User: The target is a CATRA-Associated Small Protein domain-containing protein from Pseudofrankia: MPIDGELRREALEVLAEIASWEAGATRWDEVAALLDAMAEAEAADDPEALDAATAELEALSPWRAKEAGTTPKTPPPDPVRERLNETKHQITGRDDEATGSKDPL

The starting design is an antibody Fv: VH: EVQLQQSGPELVKPGASVKMSCKASGYTFTDYMSHWVKQKPGQGLEWIGYINSEKDKIKYNEKFKGKATLTSDKSSSTAYMELSSLTSEDSAVYYCARGFPMDYWGQGTLVTVSA VL: DIVMTQSPATLSVTPGDRVSLSCRASQSLYSFLHWYRQKSHESPRLLIKYVKLLASGIPSRFSGSGSGSDFTLSINSVEPEDVGVYYCQNSKSKTSTFGSGTKLEIK

Predicted structure:
């Protein structure tokens, strides 16, 4: 089955939440790997992979998967923020491409 | 420290049911899926399913639908698995594990089905 | 279901050897590939997550590589405590599957 609007909506919800997270560097490496997988799943129209990426990202939430108390925590570092933006545009950009009617003004 | 403590070994007769437990500590239980994995003696690992206790969502390997029933109790931070209609093919060690990837595992529950 | 094929089934080595364990999937896994080691009479332990990320507390002699459907776990200098069975796992589908395992032995 192809990716449907509900799967995309769930993916976009977790992407929006990640922007507000604070986490350690190891956690951000995990997030980056899952964002890459999410983008690849969207490009391949692979609903199982998109659902898996969304679920695993949700599980990494700082409120769900607390790290050791002495781990330095940061907002999303630049490489992660870039991936967030690219993946979000990929998921929403299909709708824009489907319309095919953007005026250059 | 994260720990998953499983219930002790079970010796049961064919046709019976068994319910085993997996008590979580050192983390917020509802923040993670709890997985179950089967390992027959001398054999590899076989995924049974998971339970997401926060969303009351359960997923089974098709092979184990009707055999395994996953439940949880949020107040005791405990996941449960019940195996029904036991046969000798159900004799195995059963592990619980946290999350995907499974970063912490219980010590296993040995189930022996014997006439 | 995604079929996971591991090779070799058994690998006998001398301490200090560099070894590579193969895992192939029946379809692309993207980054949804993880590695575990199970020592005799113990629970499995996560070694490598998302193809190449070392799990907490895992020595740097372990590394992972690969892409698509073809993955490798490497140990750059085997130590006696590395004896055990190594499993790859796909997490792309929620009906996760494990490979059949590679047994690592010391000669």
């Amino acid at each position: 089955m192809p990716i449907d609007g509900e799967l995309r909506r769930e993916a976009l919800e977790v992407l929006a939440e990640i922007a507000s997270w604070e986490a350690g560097a190891t956690r951000w490496d995990e997030v980056a790997a899952l964002l890459d997988a999410m983008a690849e799943a969207e490009a391949a129209d692979d609903p199982e992979a998109l659902d898996a990426a969304t679920a695993e990202l949700e599980a990494l939430s700082p409120w769900r998967a607390k790290e050791a108390g002495t781990t330095p925590k940061t907002p999303p570092p630049d490489p992660v923020r870039e991936r967030l933006n690219e993946t979000k545009h990929q998921i929403t950009g299909r709708d824009d491409e489907a319309t095919g009617s953007k005026d250059p003004l | 420290e994260v720990q998953l403590q499983q219930s002790g070994p079970e010796l049961v007769k064919p046709g019976a049911s068994v319910k085993m437990s997996c008590k979580a500590s050192g983390y917020t239980f509802t923040d993670y899926m709890s997985h179950w994995v089967k390992q027959k003696p001398g054999q590899g690992l076989e995924w049974i399913g998971y339970i997401n206790s926060e969303k009351d969502k359960i997923k089974y390997n098709e092979k184990f639908k009707g055999k395994a029933t996953l439940t949880s109790d949020k107040s005791s931070s405990t996941a449960y698995m019940e195996l029904s209609s036991l046969t000798s093919e159900d004799s195995a060690v059963y592990y619980c594990a946290r999350g995907f990837p499974m970063d912490y595992w219980g010590q296993g529950t040995l189930v022996t089905v014997s006439a | 279901d995604i079929v996971m094929t591991q090779s070799p089934a058994t690998l006998s080595v001398t301490p200090g050897d560099r070894v590579s364990l193969s895992c192939r999937a029946s379809q692309s896994l993207y980054s949804f590939l993880h590695w575990y080691r199970q020592k005799s009479h113990e629970s499995p332990r996560l070694l490598i997550k998302y193809v190449k990320l070392l799990a907490s507390g895992i020595p740097s002699r372990f590394s992972g590589s690969g892409s698509g459907s073809d993955f490798t776990l490497s140990i750059n200098s085997v130590e006696p405590e590395d004896v055990g069975v190594y499993y790859c796992q796909n997490s792309k589908s929620k009906t996760s599957t494990f490979g059949s395992g590679t047994k690592l032995e010391i000669k």

How does it sit?

Model: All structures and binding effects here are computed, not measured. Numbering runs sequentially along each chain, and residues without a heavy-chain or light-chain label are the target's.

Light-chain Tyr30, Phe32 and Tyr50 cover an alanine-rich helical surface bordered by acidic Glu30, Asp46 and Glu56. The heavy chain meets Glu56, Glu58 and the loop carrying Arg64.

User: The first round pairs heavy-chain p.Tyr32Ile with light-chain p.Ser91Thr. The tyrosine touches Ala65; the serine hydrogen-bonds to Glu56. Is binding up, down or flat?

Model: Predicted flat, so the start remains the working design. Isoleucine makes no steady contact and threonine only grazes Ala52 and Glu56, suggesting neither original contact is essential.

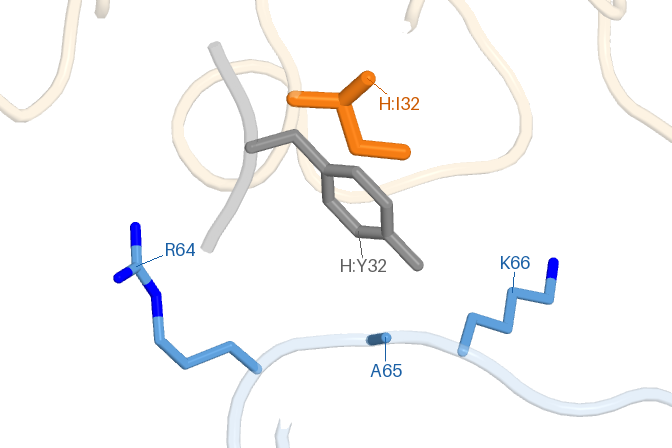
Heavy-chain p.Tyr32Ile near Arg64, Ala65 and Lys66, with the old side chain gray, the new orange and target residues blue. The close-ups each come from a single predicted structure, whose polar contacts are dashed; a bond that most other predictions lack is treated as absent in the text.

User: How does heavy-chain p.Phe100Val with light-chain p.Leu53Phe alter the interaction? The original phenylalanine meets Glu56; the leucine, Asp29 and Glu30.

Model: It is predicted to diminish, so both are dropped. Valine still meets Glu56, while the new phenylalanine trades Glu30 for Ala33. Light-chain Tyr30 loses Ala37, and light-chain Ser31 its hydrogen bond. That disturbance may matter, but neither replacement is isolated.

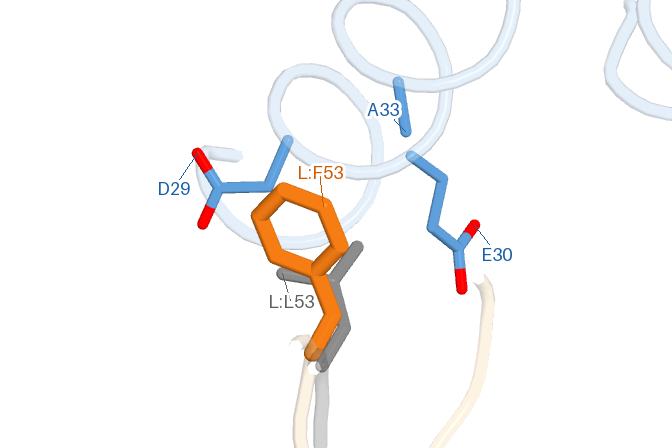
Light-chain p.Leu53Phe near Asp29, Glu30 and Ala33.

User: True or false: light-chain p.Lys94Thr, replacing Asp51's salt-bridge partner, strengthens binding.

Model: False; predicted binding is essentially unchanged, and lysine stays. Threonine just brushes Glu48, so the bridge seems dispensable.

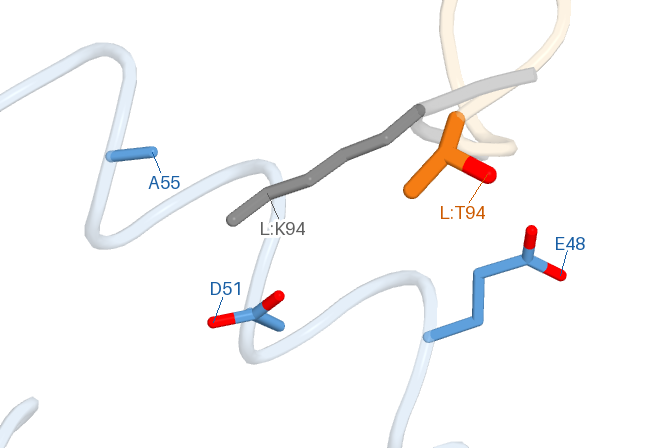
Light-chain p.Lys94Thr near Glu48 and Asp51.

User: Should I worry about light-chain p.Ser31Pro? The serine hydrogen-bonds to Ala33's backbone.

Model: Yes, predicted binding worsens greatly, so serine stays. The binder cannot be placed reliably, leaving no contacts to interpret. Proline's rigid ring may distort the loop.

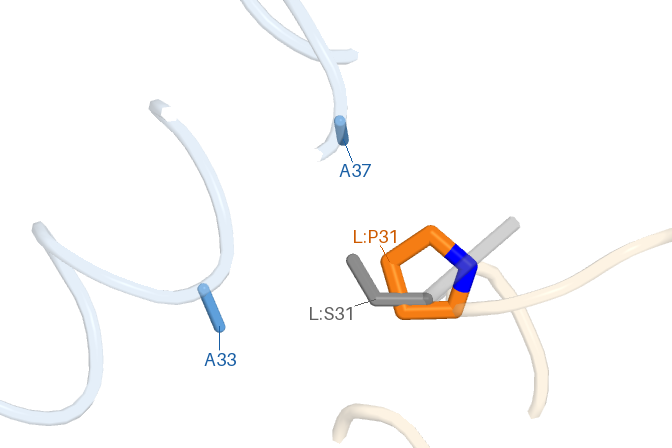
Light-chain p.Ser31Pro near Ala33 and Ala37.

User: Up, down or flat for light-chain p.Tyr50Met? The tyrosine lies against Glu30, Ala33 and Leu34 and hydrogen-bonds to Glu56.

Model: Down in the prediction; tyrosine stays. Methionine retains only Ala33 and Leu34. Light-chain Tyr30 shifts from Ala37 to Ala44, light-chain Ser31 loses its hydrogen bond, and light-chain Phe32 loses Leu34. The cost may lie in unsettling that neighboring loop.

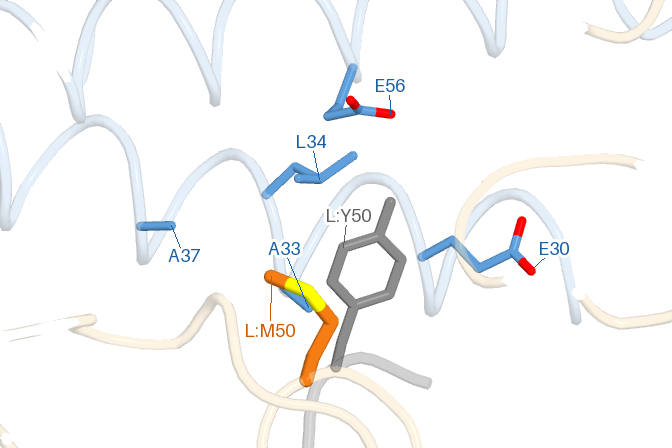
Light-chain p.Tyr50Met near Glu30, Ala33, Leu34 and Glu56.

User: How does heavy-chain p.Glu54Phe alter the interaction? The glutamate forms a salt bridge with Arg64.

Model: The modelled interaction is enhanced, and phenylalanine enters the working design. It rests against Glu58, Ala59 and Arg64. Broader packing, with less negative charge near Glu58, probably outweighs the lost bridge.

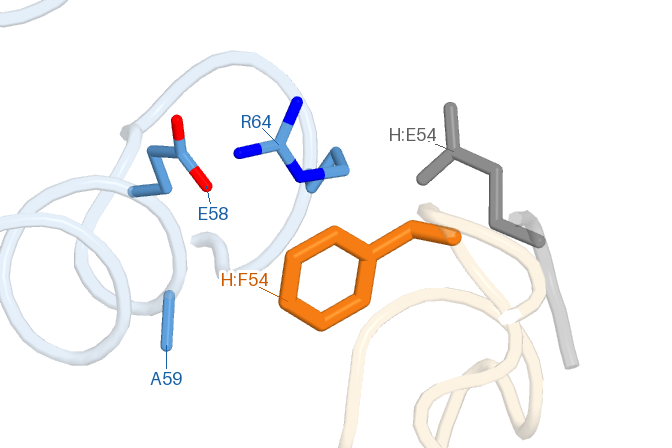
Heavy-chain p.Glu54Phe near Glu58, Ala59 and Arg64.

User: True or false: light-chain p.Tyr50Arg strengthens binding. The tyrosine still contacts Glu30, Ala33, Leu34 and Glu56.

Model: False; predicted binding weakens, and tyrosine stays. Arginine touches Leu34 and forms salt bridges with Glu30 and Glu56, but the neighboring loop loses the same contacts as with methionine. Matching charges apparently cannot compensate.

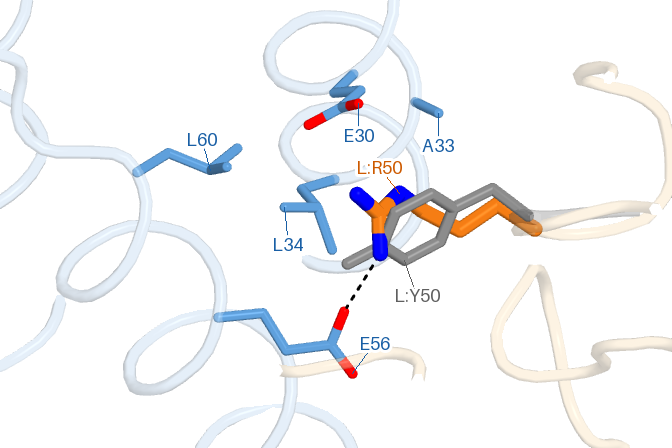
Light-chain p.Tyr50Arg near Glu30, Leu34 and Glu56.

User: Should I worry about light-chain p.Ser31Val, given the serine's hydrogen bond to Ala33?

Model: No, it is expected to enhance binding, and it carries forward. Valine nestles against Ala33. Nonpolar packing seems to suit this spot better, even though light-chain Tyr30 loses Ala37 and heavy-chain Phe54 loses Glu58.

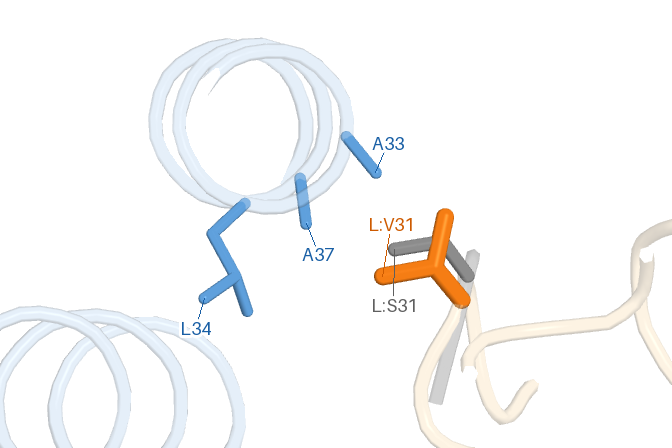
Light-chain p.Ser31Val near Ala33, Leu34 and Ala37.

User: Up, down or flat for light-chain p.Phe32Tyr? The phenylalanine covers Leu34, Ala37, Ala49, Ala52, Ala53 and Glu56.

Model: Sharply down in the prediction; phenylalanine stays. Tyrosine hydrogen-bonds to the backbone of Ala49 and Ala53 but loses Leu34, and light-chain Tyr30 stops packing against Asp46. This snug, largely nonpolar site probably accommodates a hydroxyl poorly.

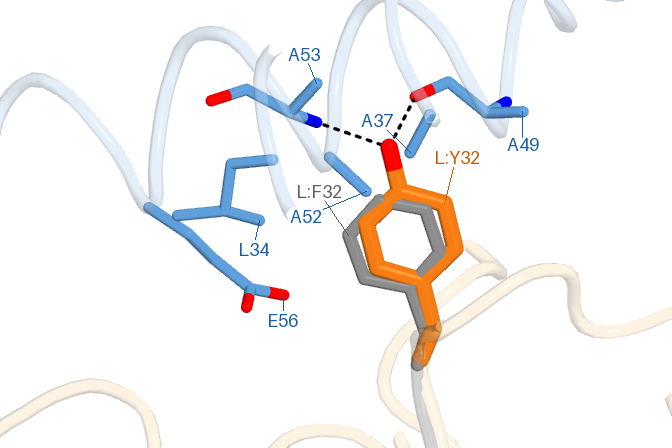
Light-chain p.Phe32Tyr near Leu34, Ala37, Ala49 and Ala53.

User: How does heavy-chain p.Asn52Asp with light-chain p.Ser91Thr alter the interaction? The asparagine has no stable contact; the serine hydrogen-bonds to Glu56.

Model: It is predicted to strengthen, and both carry forward. Aspartate forms a salt bridge with Arg64, heavy-chain Asp31's backbone gains a hydrogen bond to that arginine, and threonine preserves the Glu56 bond. The Arg64 contacts are a plausible explanation, though this round cannot separate the replacements.

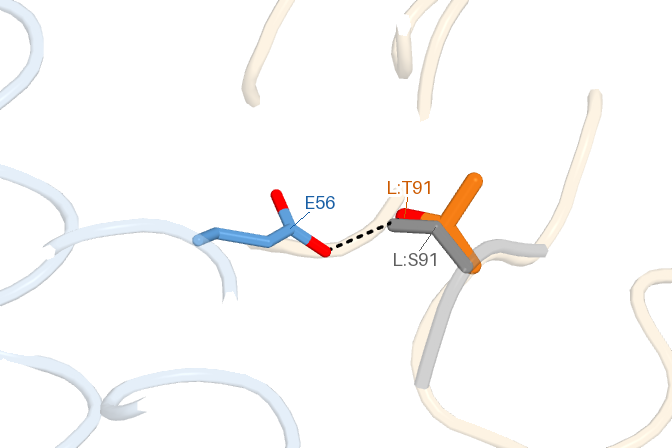
Light-chain p.Ser91Thr near Glu56.

User: True or false: light-chain p.Thr91Lys, replacing that hydrogen-bond partner of Glu56, strengthens binding.

Model: False; computed binding hardly changes, and threonine stays. Lysine only skims Ala52 and Glu56, forming no salt bridge. The hydrogen bond again looks optional.

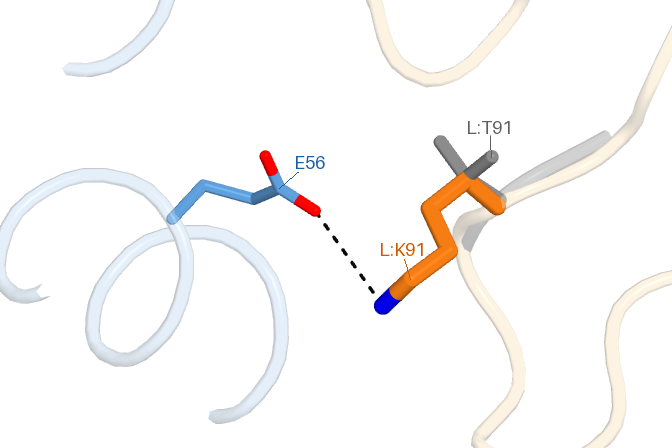
Light-chain p.Thr91Lys near Glu56.

User: Should I worry about light-chain p.Lys52Ser/p.Lys92Arg? The former lysine has no lasting contact; the latter forms a salt bridge with Asp46 and touches Ala49.

Model: Yes, binding is predicted to worsen, so neither is kept. Serine stays unengaged, while arginine bridges Asp46 and Glu48 but leaves Ala49. Light-chain Phe32 also loses Ala49, and light-chain Lys94 its backbone hydrogen bond to Glu48. These losses may outweigh the added bridge.

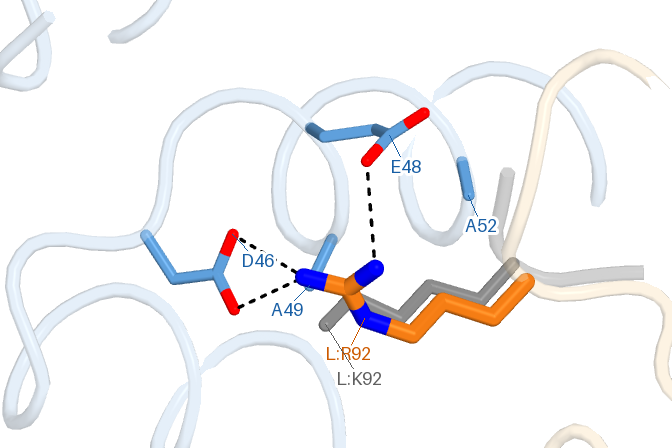
Light-chain p.Lys92Arg near Asp46, Glu48 and Ala49.

User: Up, down or flat for heavy-chain p.Phe100Tyr with light-chain p.Lys92Arg? The phenylalanine now grazes Glu56; the lysine contacts Asp46 and Ala49.

Model: Far down in the prediction; both are discarded. Tyrosine likewise grazes Glu56, and arginine again exchanges Ala49 for Glu48. The contacts do not explain so large a drop.

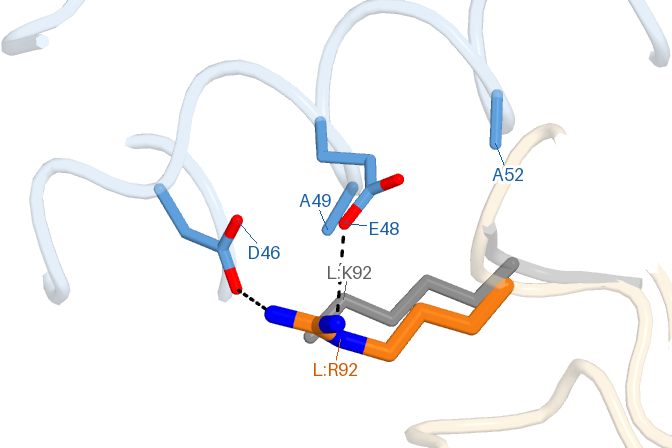
Light-chain p.Lys92Arg near Asp46, Glu48, Ala49 and Ala52.

User: How does heavy-chain p.Ser34Ile/p.Phe100Tyr alter the interaction? The serine has no steady contact; the phenylalanine brushes Glu56.

Model: The modelled interaction is about the same, so neither is adopted. Isoleucine finds no partner and tyrosine leans on Glu56. Its tolerance here suggests the arginine contributes to the previous round's drop.

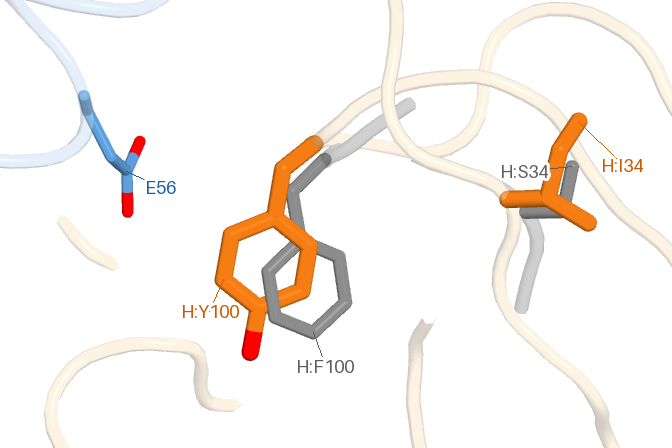
Heavy-chain p.Ser34Ile/p.Phe100Tyr, shown with Glu56.

User: True or false: heavy-chain p.Ser53Ala with light-chain p.Lys92Arg strengthens binding. The serine lacks a stable contact; the lysine meets Asp46 and Ala49.

Model: False; predicted binding weakens, and both are dropped. Alanine stays unengaged, although heavy-chain Tyr32 gains a hydrogen bond to Lys66's backbone. Arginine bridges Asp46 and Glu48, while it and light-chain Phe32 lose Ala49. The arginine is the recurring suspect, though never tested alone.

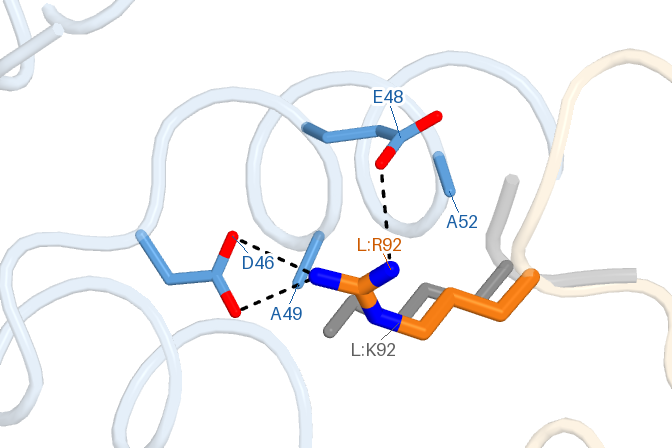
Light-chain p.Lys92Arg beside Asp46, Glu48 and Ala49.

User: Should I worry about light-chain p.Tyr50Met in the current working design? The tyrosine touches Glu30 and Leu34 and hydrogen-bonds to Glu56.

Model: No, predicted binding is about level, though tyrosine stays. Methionine keeps Glu30 and Leu34 without the Glu56 bond. This time the neighboring loop holds its contacts, perhaps because light-chain Val31 does not rely on serine's hydrogen bond, although other positions differ too.

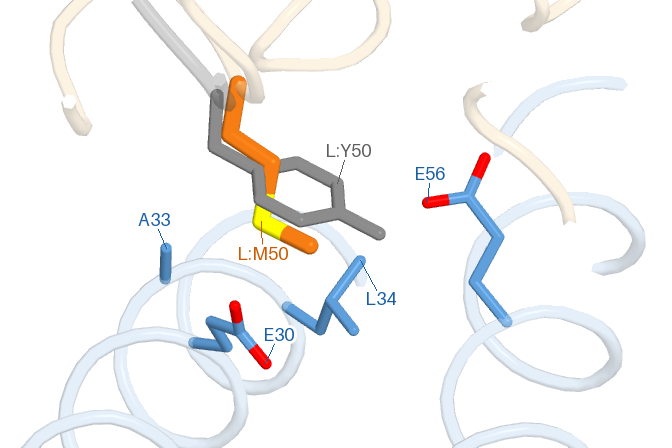
Light-chain p.Tyr50Met beside Glu30, Leu34 and Glu56.

User: Which design is best overall?

Model: The one carrying heavy-chain p.Asn52Asp/p.Glu54Phe and light-chain p.Ser31Val/p.Ser91Thr, predicted to bind far better than the start: VH: EVQLQQSGPELVKPGASVKMSCKASGYTFTDYMSHWVKQKPGQGLEWIGYIDSFKDKIKYNEKFKGKATLTSDKSSSTAYMELSSLTSEDSAVYYCARGFPMDYWGQGTLVTVSA VL: DIVMTQSPATLSVTPGDRVSLSCRASQSLYVFLHWYRQKSHESPRLLIKYVKLLASGIPSRFSGSGSGSDFTLSINSVEPEDVGVYYCQNTKSKTSTFGSGTKLEIK

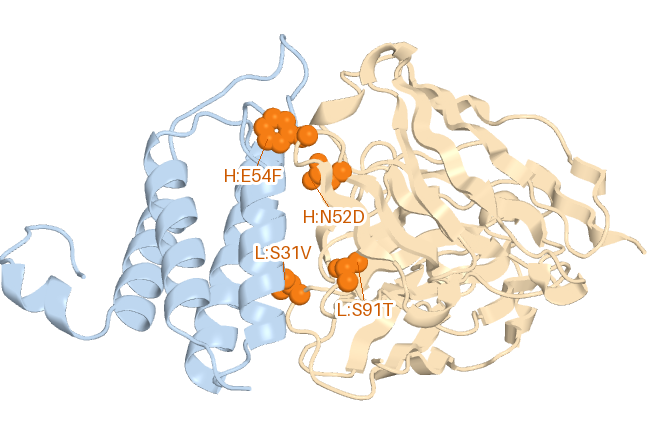
The final complex, with the target pale blue, the binder pale orange and side chains that differ from the start as orange spheres.

User: What does this target want from a binder?

Model: The predictions favor nonpolar packing on its helices, with light-chain Phe32 at the center, light-chain Val31 against Ala33, and light-chain Tyr30 and Tyr50 alongside. At the acidic rim, light-chain Lys49 and Lys92 pair with Glu30 and Asp46. Around Arg64, they favor an aromatic ring beside an acid, as in heavy-chain Phe54 and Asp52. Light-chain positions 91 and 94 appear more forgiving.

In the light chain, they disfavor proline at 31, tyrosine at 32, arginine at 50 and probably arginine at 92, while methionine at 50 depends on its surroundings. Extra salt bridges or hydrogen bonds are not expected to help when they cost packing on the helices.